Biochemist: One lysine on a strand of this archaeal HNH endonuclease meets two aspartates and a leucine from our starting nanobody.

The target sequence is: MSCYHLIKIKKSTNPDKKLMAIFEDCHTDRRKTVHFGAAGMSDYTIHKDPERKKRYMTRHKSRENWRDPTSAGALSRWILWNKPGLRASIADYKKRFNL

The starting nanobody is: QVQLQESGGGLVQAGGSLRLSCAASGRTFDILAMGWFRQAPGTEREFVAAIAVRSGRTYYADSVKGRFTISIDKAKNTVYLQMNSLKPEDTAVYYCAALTLPDDLQLTAYWGQGTQVTVSS

Predicted starting complex, target first:
């Protein structure tokens, strides 16, 4: 697995996405930007519904690599489908992946 | 910081149509998405439809696909829900929602007071 530093998480410049994460390669200073979270109203930080979170996790777990912190699936899982609050989810994401 | 005003609810026969409107005012610059939820007595509020304000991309609950259409007039900060082929199970209070995401990432949902839709058989 490649090494990356998390530079920041901010509003996405992609009109179909909520957020983007900007990473920097530990070795080359090259940057990687990952847009994530559909710009709809169905994620856990909005509805706080455990059953919708459970259905999301069932649909996505087998299709996505939630252990790769730079994947769009992992970013969505741990930032938008983790805790009811966005700030708390970002903090947990950083702690979970030592970022 | 965002106020939402719904209108257009009422009583309609099964098979009929209604159009809901929701006007947003206040600090509308950071609105990322607008949409509709509904709640029938004794149930939890459920998602109906949403539209991403910048792209116009739409999202629907399976129970309303093909019958309901969400649209937006960006100049008026107003979202519409066209409800066709209405069924008694569509009876609920319909709530407009706006999701804001400012630069400091304080993701916030704002809710209207709701408008009643009643579909009689």
């Amino acid at each position: 697995m490649s090494c990356y530093h998390l530079i920041k998480i901010k509003k996405s410049t992609n009109p179909d996405k909520k957020l983007m994460a900007i990473f920097e390669d530990c070795h080359t200073d090259r940057r990687k930007t990952v847009h994530f979270g559909a710009a709809g109203m169905s994620d856990y930080t909005i509805h706080k519904d455990p059953e919708r979170k459970k259905r999301y996790m069932t649909r996505h777990k087998s299709r996505e690599n939630w252990r790769d912190p730079t994947s769009a699936g992992a970013l969505s899982r741990w930032i938008l489908w983790n805790k009811p609050g966005l700030r708390a989810s970002i903090a947990d994401y950083k702690k979970r992946f030592n970022l | 910081q965002v106020q939402l005003q719904e209108s257009g609810g009422g009583l309609v026969q099964a098979g009929g149509s209604l159009r809901l409107s929701c006007a947003a005012s206040g600090r509308t610059f950071d609105i990322l998405a607008m949409g509709w939820f509904r709640q029938a007595p004794g149930t939890e509020r459920e998602f109906v439809a949403a539209i991403a304000v910048r792209s116009g991309r739409t999202y629907y609950a399976d129970s309303v696909k093909g019958r309901f259409t969400i649209s937006i007039d960006k100049a008026k900060n107003t979202v519409y829900l066209q409800m066709n082929s209405l069924k008694p199970e569509d009876t609920a209070v319909y709530y407009c929602a706006a999701l804001t995401l400012p630069d400091d990432l304080q993701l916030t949902a704002y809710w209207g007071q709701g408008t009643q839709v009643t579909v009689s058989s």

How do the two fit together?

Structural biologist: Every structure and outcome here is a computed prediction, with no binding measurements behind it. Numbering runs sequentially along each chain and follows no antibody scheme. That lysine is K11, met by binder D30, D103 and L101. CDR2 lies against two target loops, around P15 and A39, while CDR3 reaches from the strands to the helical target residues I46 and L86.

Biochemist: The first round swaps L to Y at position 99 and D to W at position 103. Is the variant a tighter or a looser binder?

Structural biologist: Far looser, by prediction. In CDR3, L99 rests against target I46, and D103 forms a salt bridge with target K11. With both aromatics installed, no reliable binding pose emerges, so I can't apportion the blame. The starting nanobody remains the working design.

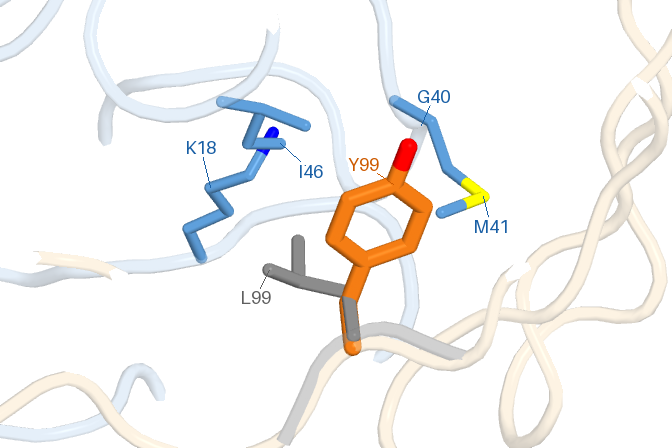
L to Y at position 99, overlaid on the earlier pose near target I46, with the old side chain gray, the new one orange and target residues blue. Dashes in these pictures mark polar contacts in a single prediction; the discussion ignores those that don't recur across predictions.

Biochemist: How do M to W at position 34 and A to L at position 50 affect the favourability of binding?

Structural biologist: It is predicted to fall sharply. A50 in CDR2 sits against target M41, which M34 in CDR1 only grazes. Enlarging both may crowd that methionine, though the variant can't be placed well enough to tell.

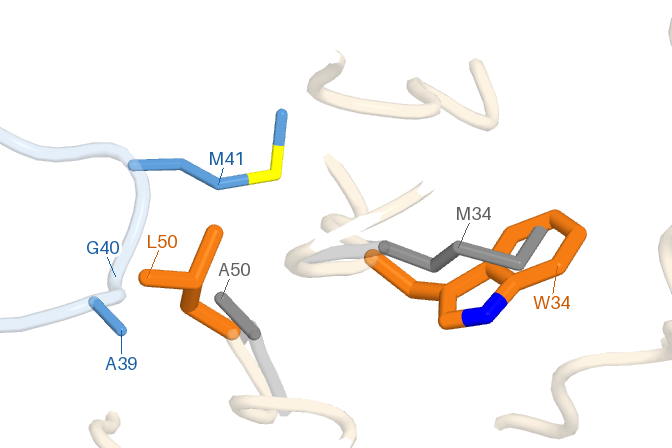
M to W at position 34 and A to L at position 50, overlaid on the earlier pose near target M41.

Biochemist: Does S to P at position 55 improve recognition of the target?

Structural biologist: No, modelled recognition becomes much worse. S55 in CDR2 touches target P15 and hydrogen-bonds to target D16. Proline removes the hydroxyl and backbone NH and restricts the loop's shape. Any of those could matter, but the variant's pose is uncertain.

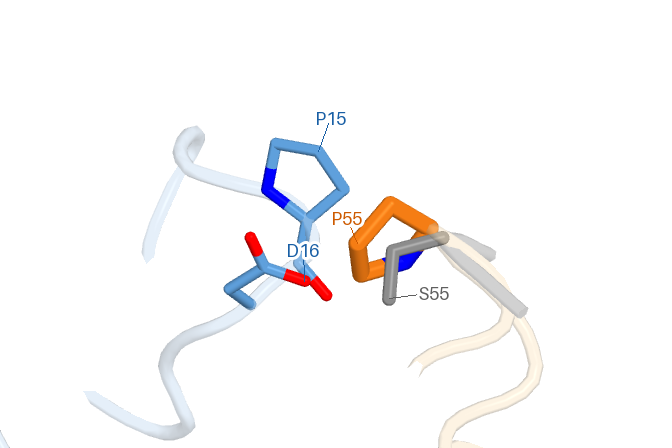
S to P at position 55, overlaid on the earlier pose beside target P15 and D16.

Biochemist: Do R to I at position 57 and L to K at position 101 give the target a stronger partner?

Structural biologist: No, a far weaker one is predicted, with no settled pose. R57 in CDR2 only brushes target D16, whereas L101 in CDR3 nestles among target K11, K18 and L19. Putting a positive charge between two lysines is a plausible problem, although the swaps aren't separated.

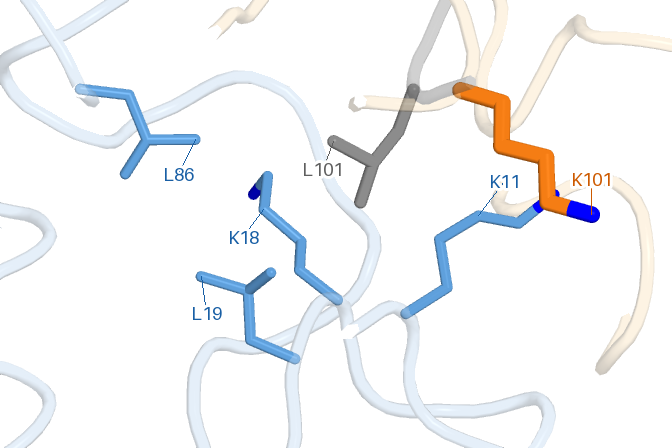
L to K at position 101, overlaid on the earlier pose among target K11, K18 and L19.

Biochemist: Would you class R to V at position 54 with P to E at position 102 as affinity-enhancing, affinity-reducing or neutral?

Structural biologist: Strongly affinity-reducing, as computed. R54 in CDR2 lies against target P15 and hydrogen-bonds to the backbone of target S12, while P102 in CDR3 hardly reaches target K11. Valine lacks arginine's length and side-chain donors, but without a dependable pose I can't exclude a cost from the glutamate.

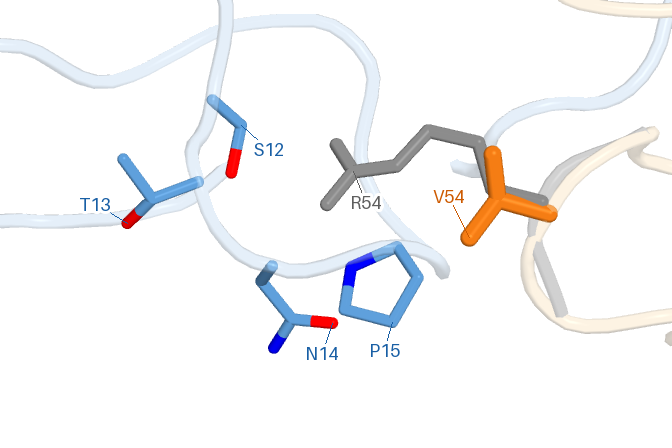
R to V at position 54, overlaid on the earlier pose beside target S12 through P15.

Biochemist: What is the expected outcome of L to F at position 32 with R to Q at position 54?

Structural biologist: Binding is likely to be badly impaired. L32 in CDR1 fits against target K18 and A39, where a ring may be too bulky. Glutamine can donate hydrogen bonds but might fall short of the target backbone that R54 reaches. The variant's placement is too doubtful to decide.

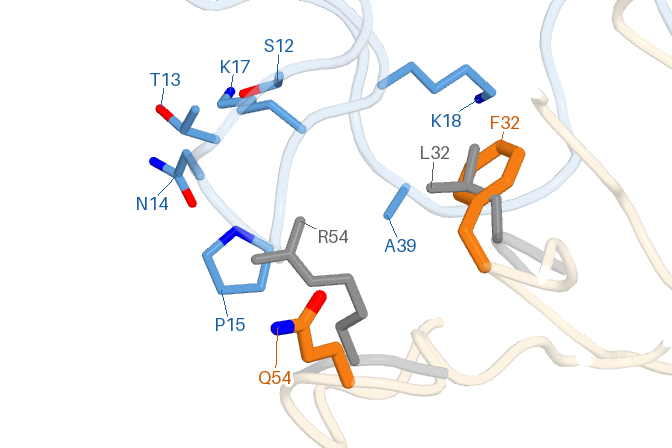
L to F at position 32 and R to Q at position 54, with target S12, P15, K18 and A39.

Biochemist: This round pairs L to Y at position 99 with P to T at position 102. Tighter or looser?

Structural biologist: Tighter, in the prediction, and both swaps enter the working design. Y99 keeps the contact with target I46 and extends to target S42, while T102, like the proline, only skims target K11. Elsewhere, binder Y59 gains target M41 as binder A50 loses it, and binder L107 gains target I46. Either swap could drive this adjustment, but tyrosine evidently can fit, which casts suspicion on the first round's tryptophan.

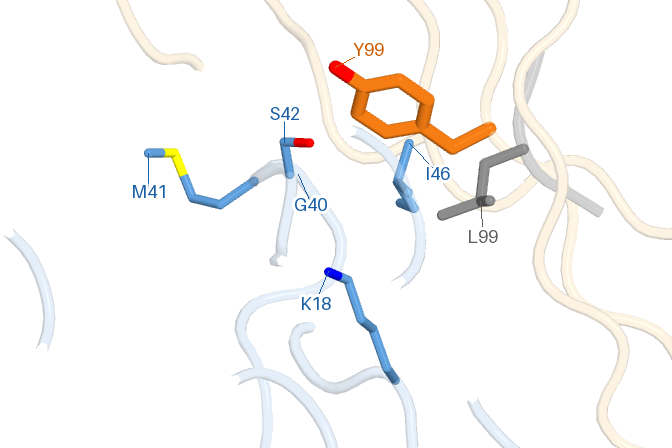
L to Y at position 99, with target K18, S42 and I46.

Biochemist: What does S to L at position 55 do to the favourability of binding?

Structural biologist: The computed favourability drops steeply. Leucine touches target P15 and D16 but loses the hydrogen bond to the aspartate. A greasy group against a carboxylate is probably a poor exchange, even though binder R57 gains a salt bridge with that same D16.

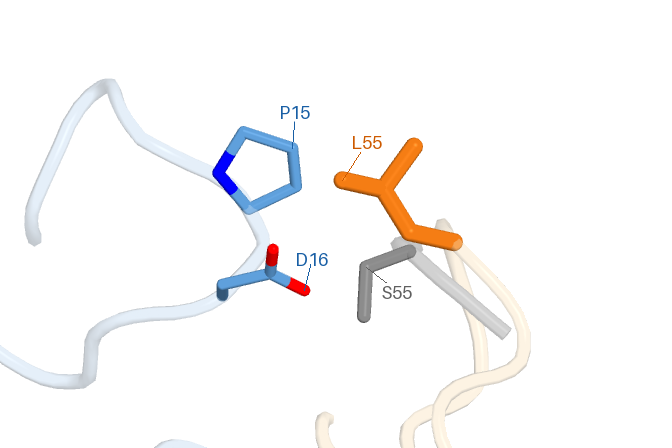
S to L at position 55, beside target P15 and D16.

Biochemist: Is recognition improved by S to T at position 55?

Structural biologist: No, it is predicted to worsen. Threonine keeps the hydrogen bond to target D16 and the contact with target P15, but also presses against the aspartate. I infer that there is little room for its extra methyl group.

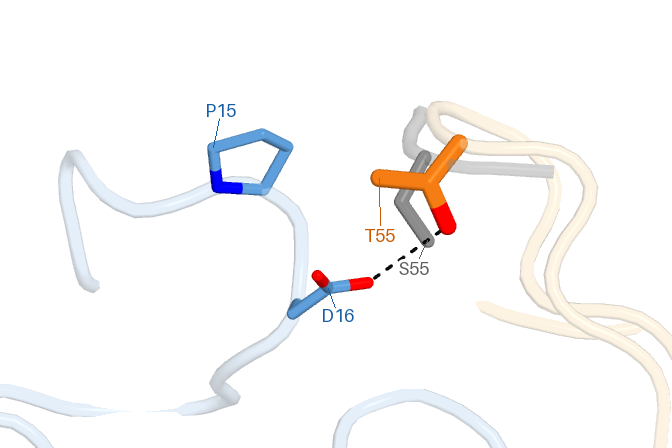
S to T at position 55, beside target P15 and D16.

Biochemist: Does S to N at position 55 make a stronger partner?

Structural biologist: No, a weaker one, as modelled. Asparagine retains both the packing against target P15 and the hydrogen bond to target D16, so the contacts don't explain the loss. Taken together, the swaps here suggest that serine's small size matters alongside its polarity.

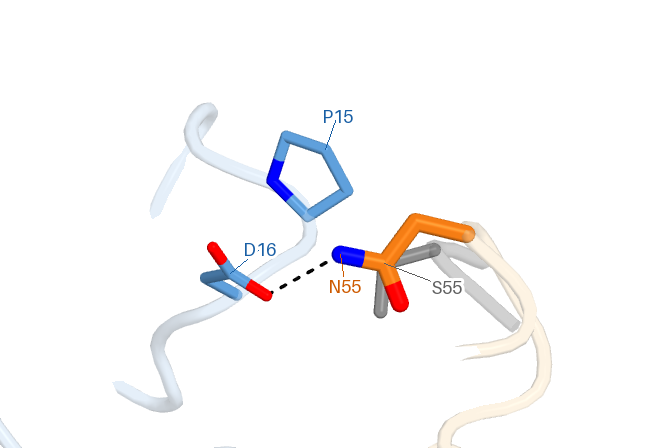
S to N at position 55, beside target P15 and D16.

Biochemist: How would you classify Y to L at position 59 with D to Q at position 103?

Structural biologist: As greatly reducing predicted affinity. Y59 in CDR2 covers target G40 and M41, and a flat ring may suit the exposed backbone at a glycine better than leucine does. Glutamine also removes the charge that pairs with target K11. No convincing pose remains to distinguish those effects.

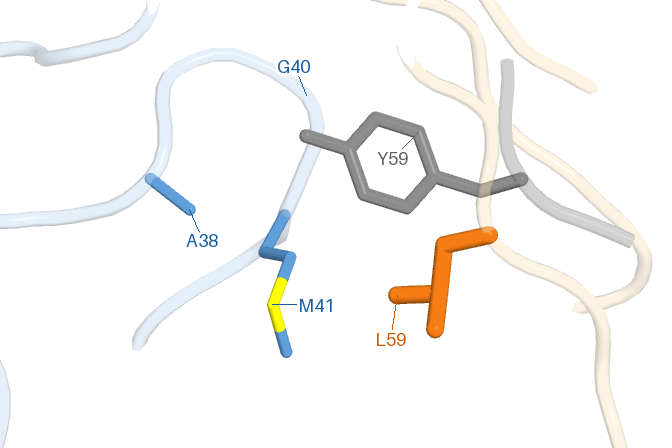
Y to L at position 59, with target A38, G40 and M41.

Biochemist: What should I expect from A to T at position 33 with R to L at position 54?

Structural biologist: Expect much poorer binding than the working design. In CDR1, T33 keeps alanine's contact with target G40 and adds a hydrogen bond to the backbone of target A39. L54 still meets target P15 but loses arginine's bonds to the target backbone at S12 and T13. That loss may outweigh the gain, or threonine may carry its own cost.

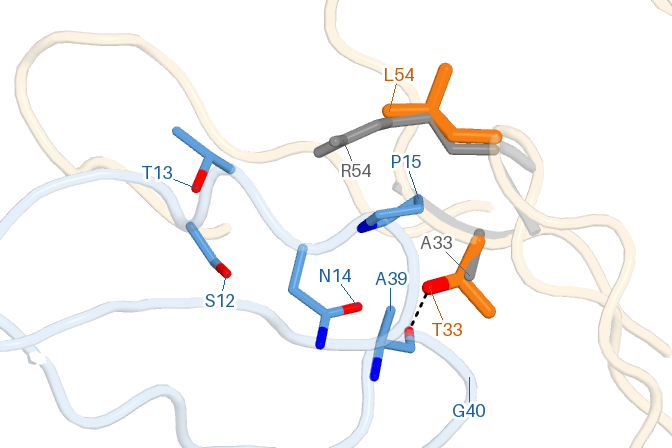
A to T at position 33 and R to L at position 54, with target S12, T13, P15, A39 and G40.

Biochemist: Is binding tighter or looser with T to I at position 102?

Structural biologist: It is predicted to be far looser. Threonine's marginal contact with target K11 disappears, and its neighbours suffer too: L101 leaves target K18, and D103 loses its salt bridge to K11. Position 102 may therefore influence the shape of CDR3 despite making little contact itself.

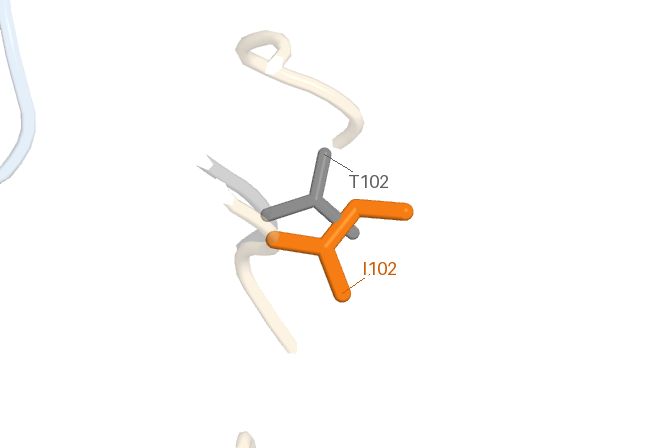
T to I at position 102, with no target residue near enough to be drawn.

Biochemist: How does the favourability of binding respond to L to V at position 105?

Structural biologist: It goes down in the prediction. L105 in CDR3 spans target I9 and K10 on a strand, whereas valine reaches only K10. Being one carbon shorter probably costs useful hydrophobic contact. Binder framework residue E44 also ends up near target D49, a potentially repulsive pairing.

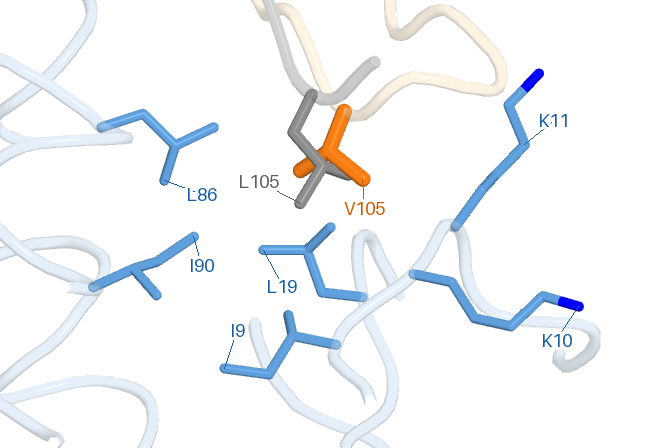
L to V at position 105, with target I9, K10 and L19.

Biochemist: Does D to H at position 103 confer better recognition?

Structural biologist: No, predicted recognition is about the same. The salt bridge with target K11 goes, and histidine finds no lasting contact in its place. That bridge thus looks dispensable, perhaps because water competes for both charges, and its loss alone is unlikely to explain the earlier setbacks. The working design keeps D103.

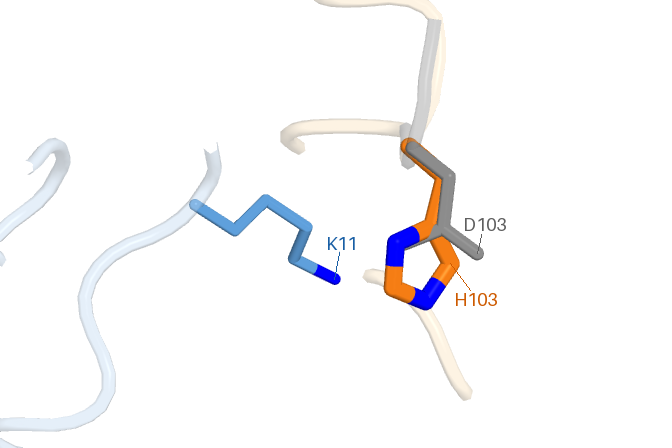
D to H at position 103, with target K11.

Biochemist: Is L to I at position 107 affinity-enhancing, affinity-reducing or neutral?

Structural biologist: Strongly affinity-enhancing, by prediction, and it joins the working design. This CDR3 residue keeps target I46 and L86 and adds target T45. Binder Y99 also trades target S42 for contact with target K18 and a hydrogen bond to the backbone of target A39. Isoleucine is the same size as leucine but branches nearer the backbone, which may fit these helices better and let the tyrosine resettle.

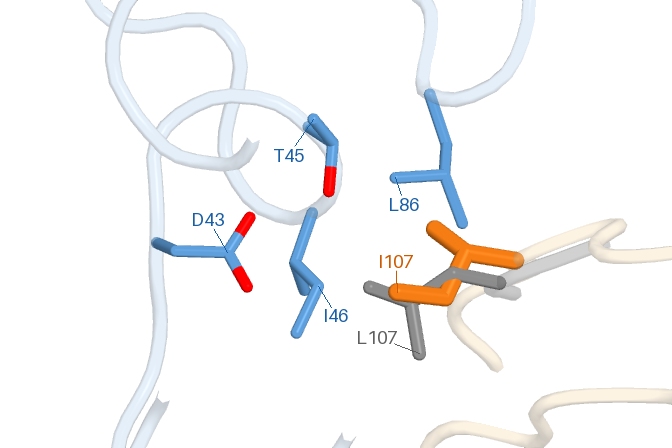
L to I at position 107, with target T45, I46 and L86.

Biochemist: What is the outlook for I to R at position 107?

Structural biologist: Binding is expected to be impaired. Arginine still touches target I46 and L86, forms a salt bridge with target D43 and hydrogen-bonds to target T45. However, its charge sits near target K18, and binder Y99 returns to target S42, giving up K18 and A39. Repulsion and the cost of stripping water from arginine may outweigh the new polar contacts.

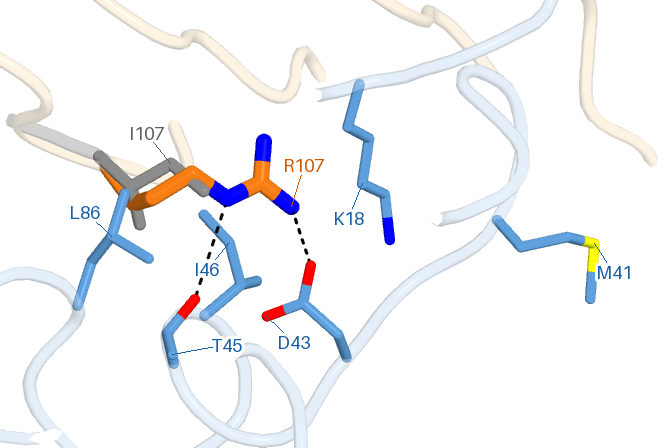
I to R at position 107, with target K18, D43, T45 and I46.

Biochemist: Take L to I at position 32 with R to L at position 57. Tighter or looser?

Structural biologist: Looser, as computed. I32 meets target K18 as leucine does, and L57 stays at the fringe of target D16, so the local contacts offer no explanation. Binder Y99 again exchanges target K18 and A39 for S42, suggesting an indirect cost from either swap.

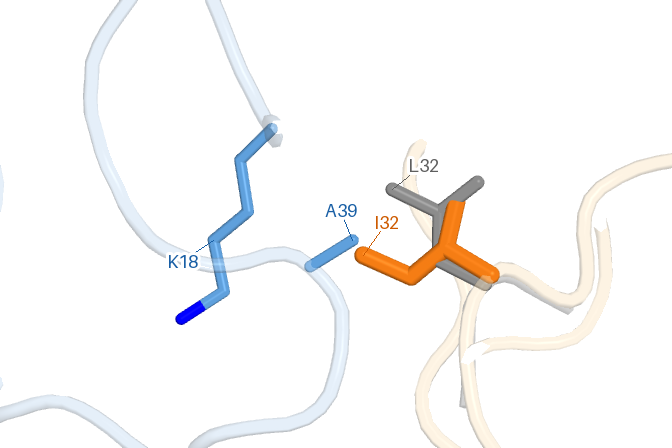
L to I at position 32, with target K18 and A39.

Biochemist: How is the favourability of binding affected by A to N at position 33 with R to W at position 54?

Structural biologist: The prediction has it falling a long way. N33 lies against target A39 and G40 and bonds to the A39 backbone, while binder Y99 loses its own bond there and its contact with target K18. W54 scarcely reaches target P15 and lacks arginine's bond to target S12. Either change could be responsible.

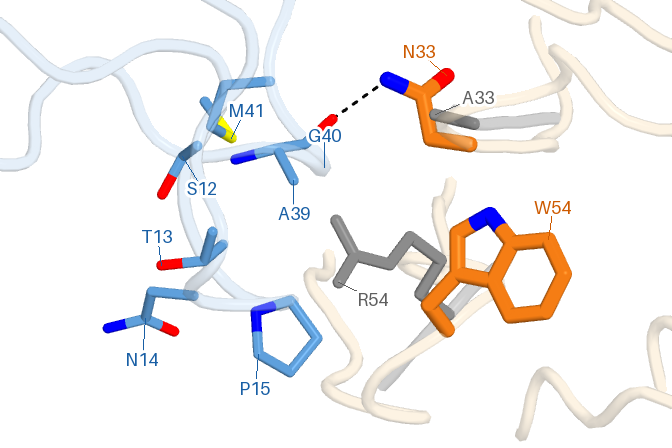
A to N at position 33 and R to W at position 54, with target S12, P15, A39 and G40.

Biochemist: Which design comes out best overall?

Structural biologist: The one carrying L to Y at position 99, P to T at position 102 and L to I at position 107, all in CDR3. It is predicted to bind far better than the start, with a confidently modelled interface.

Its sequence is: QVQLQESGGGLVQAGGSLRLSCAASGRTFDILAMGWFRQAPGTEREFVAAIAVRSGRTYYADSVKGRFTISIDKAKNTVYLQMNSLKPEDTAVYYCAAYTLTDDLQITAYWGQGTQVTVSS

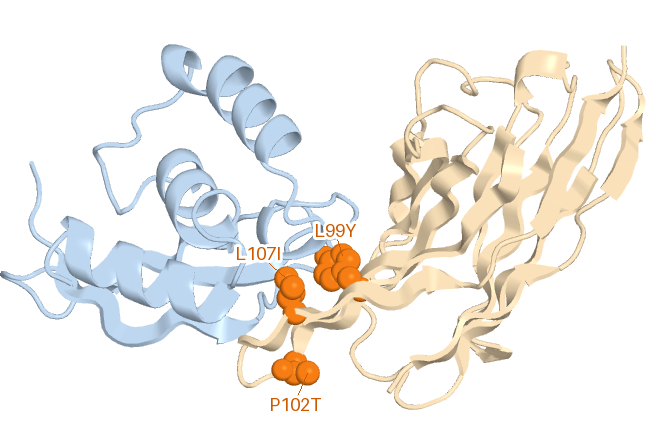
The whole final complex, with the target pale blue, the binder pale orange and the side chains that differ from the start as orange spheres.

Biochemist: So what does this target want from a binder?

Structural biologist: The predictions favour closely fitted, largely hydrophobic side chains in CDR3. That means isoleucine at 107 against target T45, I46 and L86, and leucine at 105 to reach target I9. They also favour tyrosine at 99, bridging target K18, A39 and I46, together with threonine at 102. In CDR2, the small, polar serine at 55 suits target P15 and D16 better than any replacement tried.

Paired swaps give less direct support for keeping binder R54 at the target's S12 backbone, Y59 over target G40 and M41, and L101 among target K11, K18 and L19. The charge at binder position 103 appears optional.

The predictions argue against isoleucine at 102, positive charge near target K18 and, more tentatively, extra bulk at binder positions 33, 34 and 50. Several variants gain a hydrogen bond or salt bridge and still fare worse, so avoid adding one at the expense of the surrounding fit.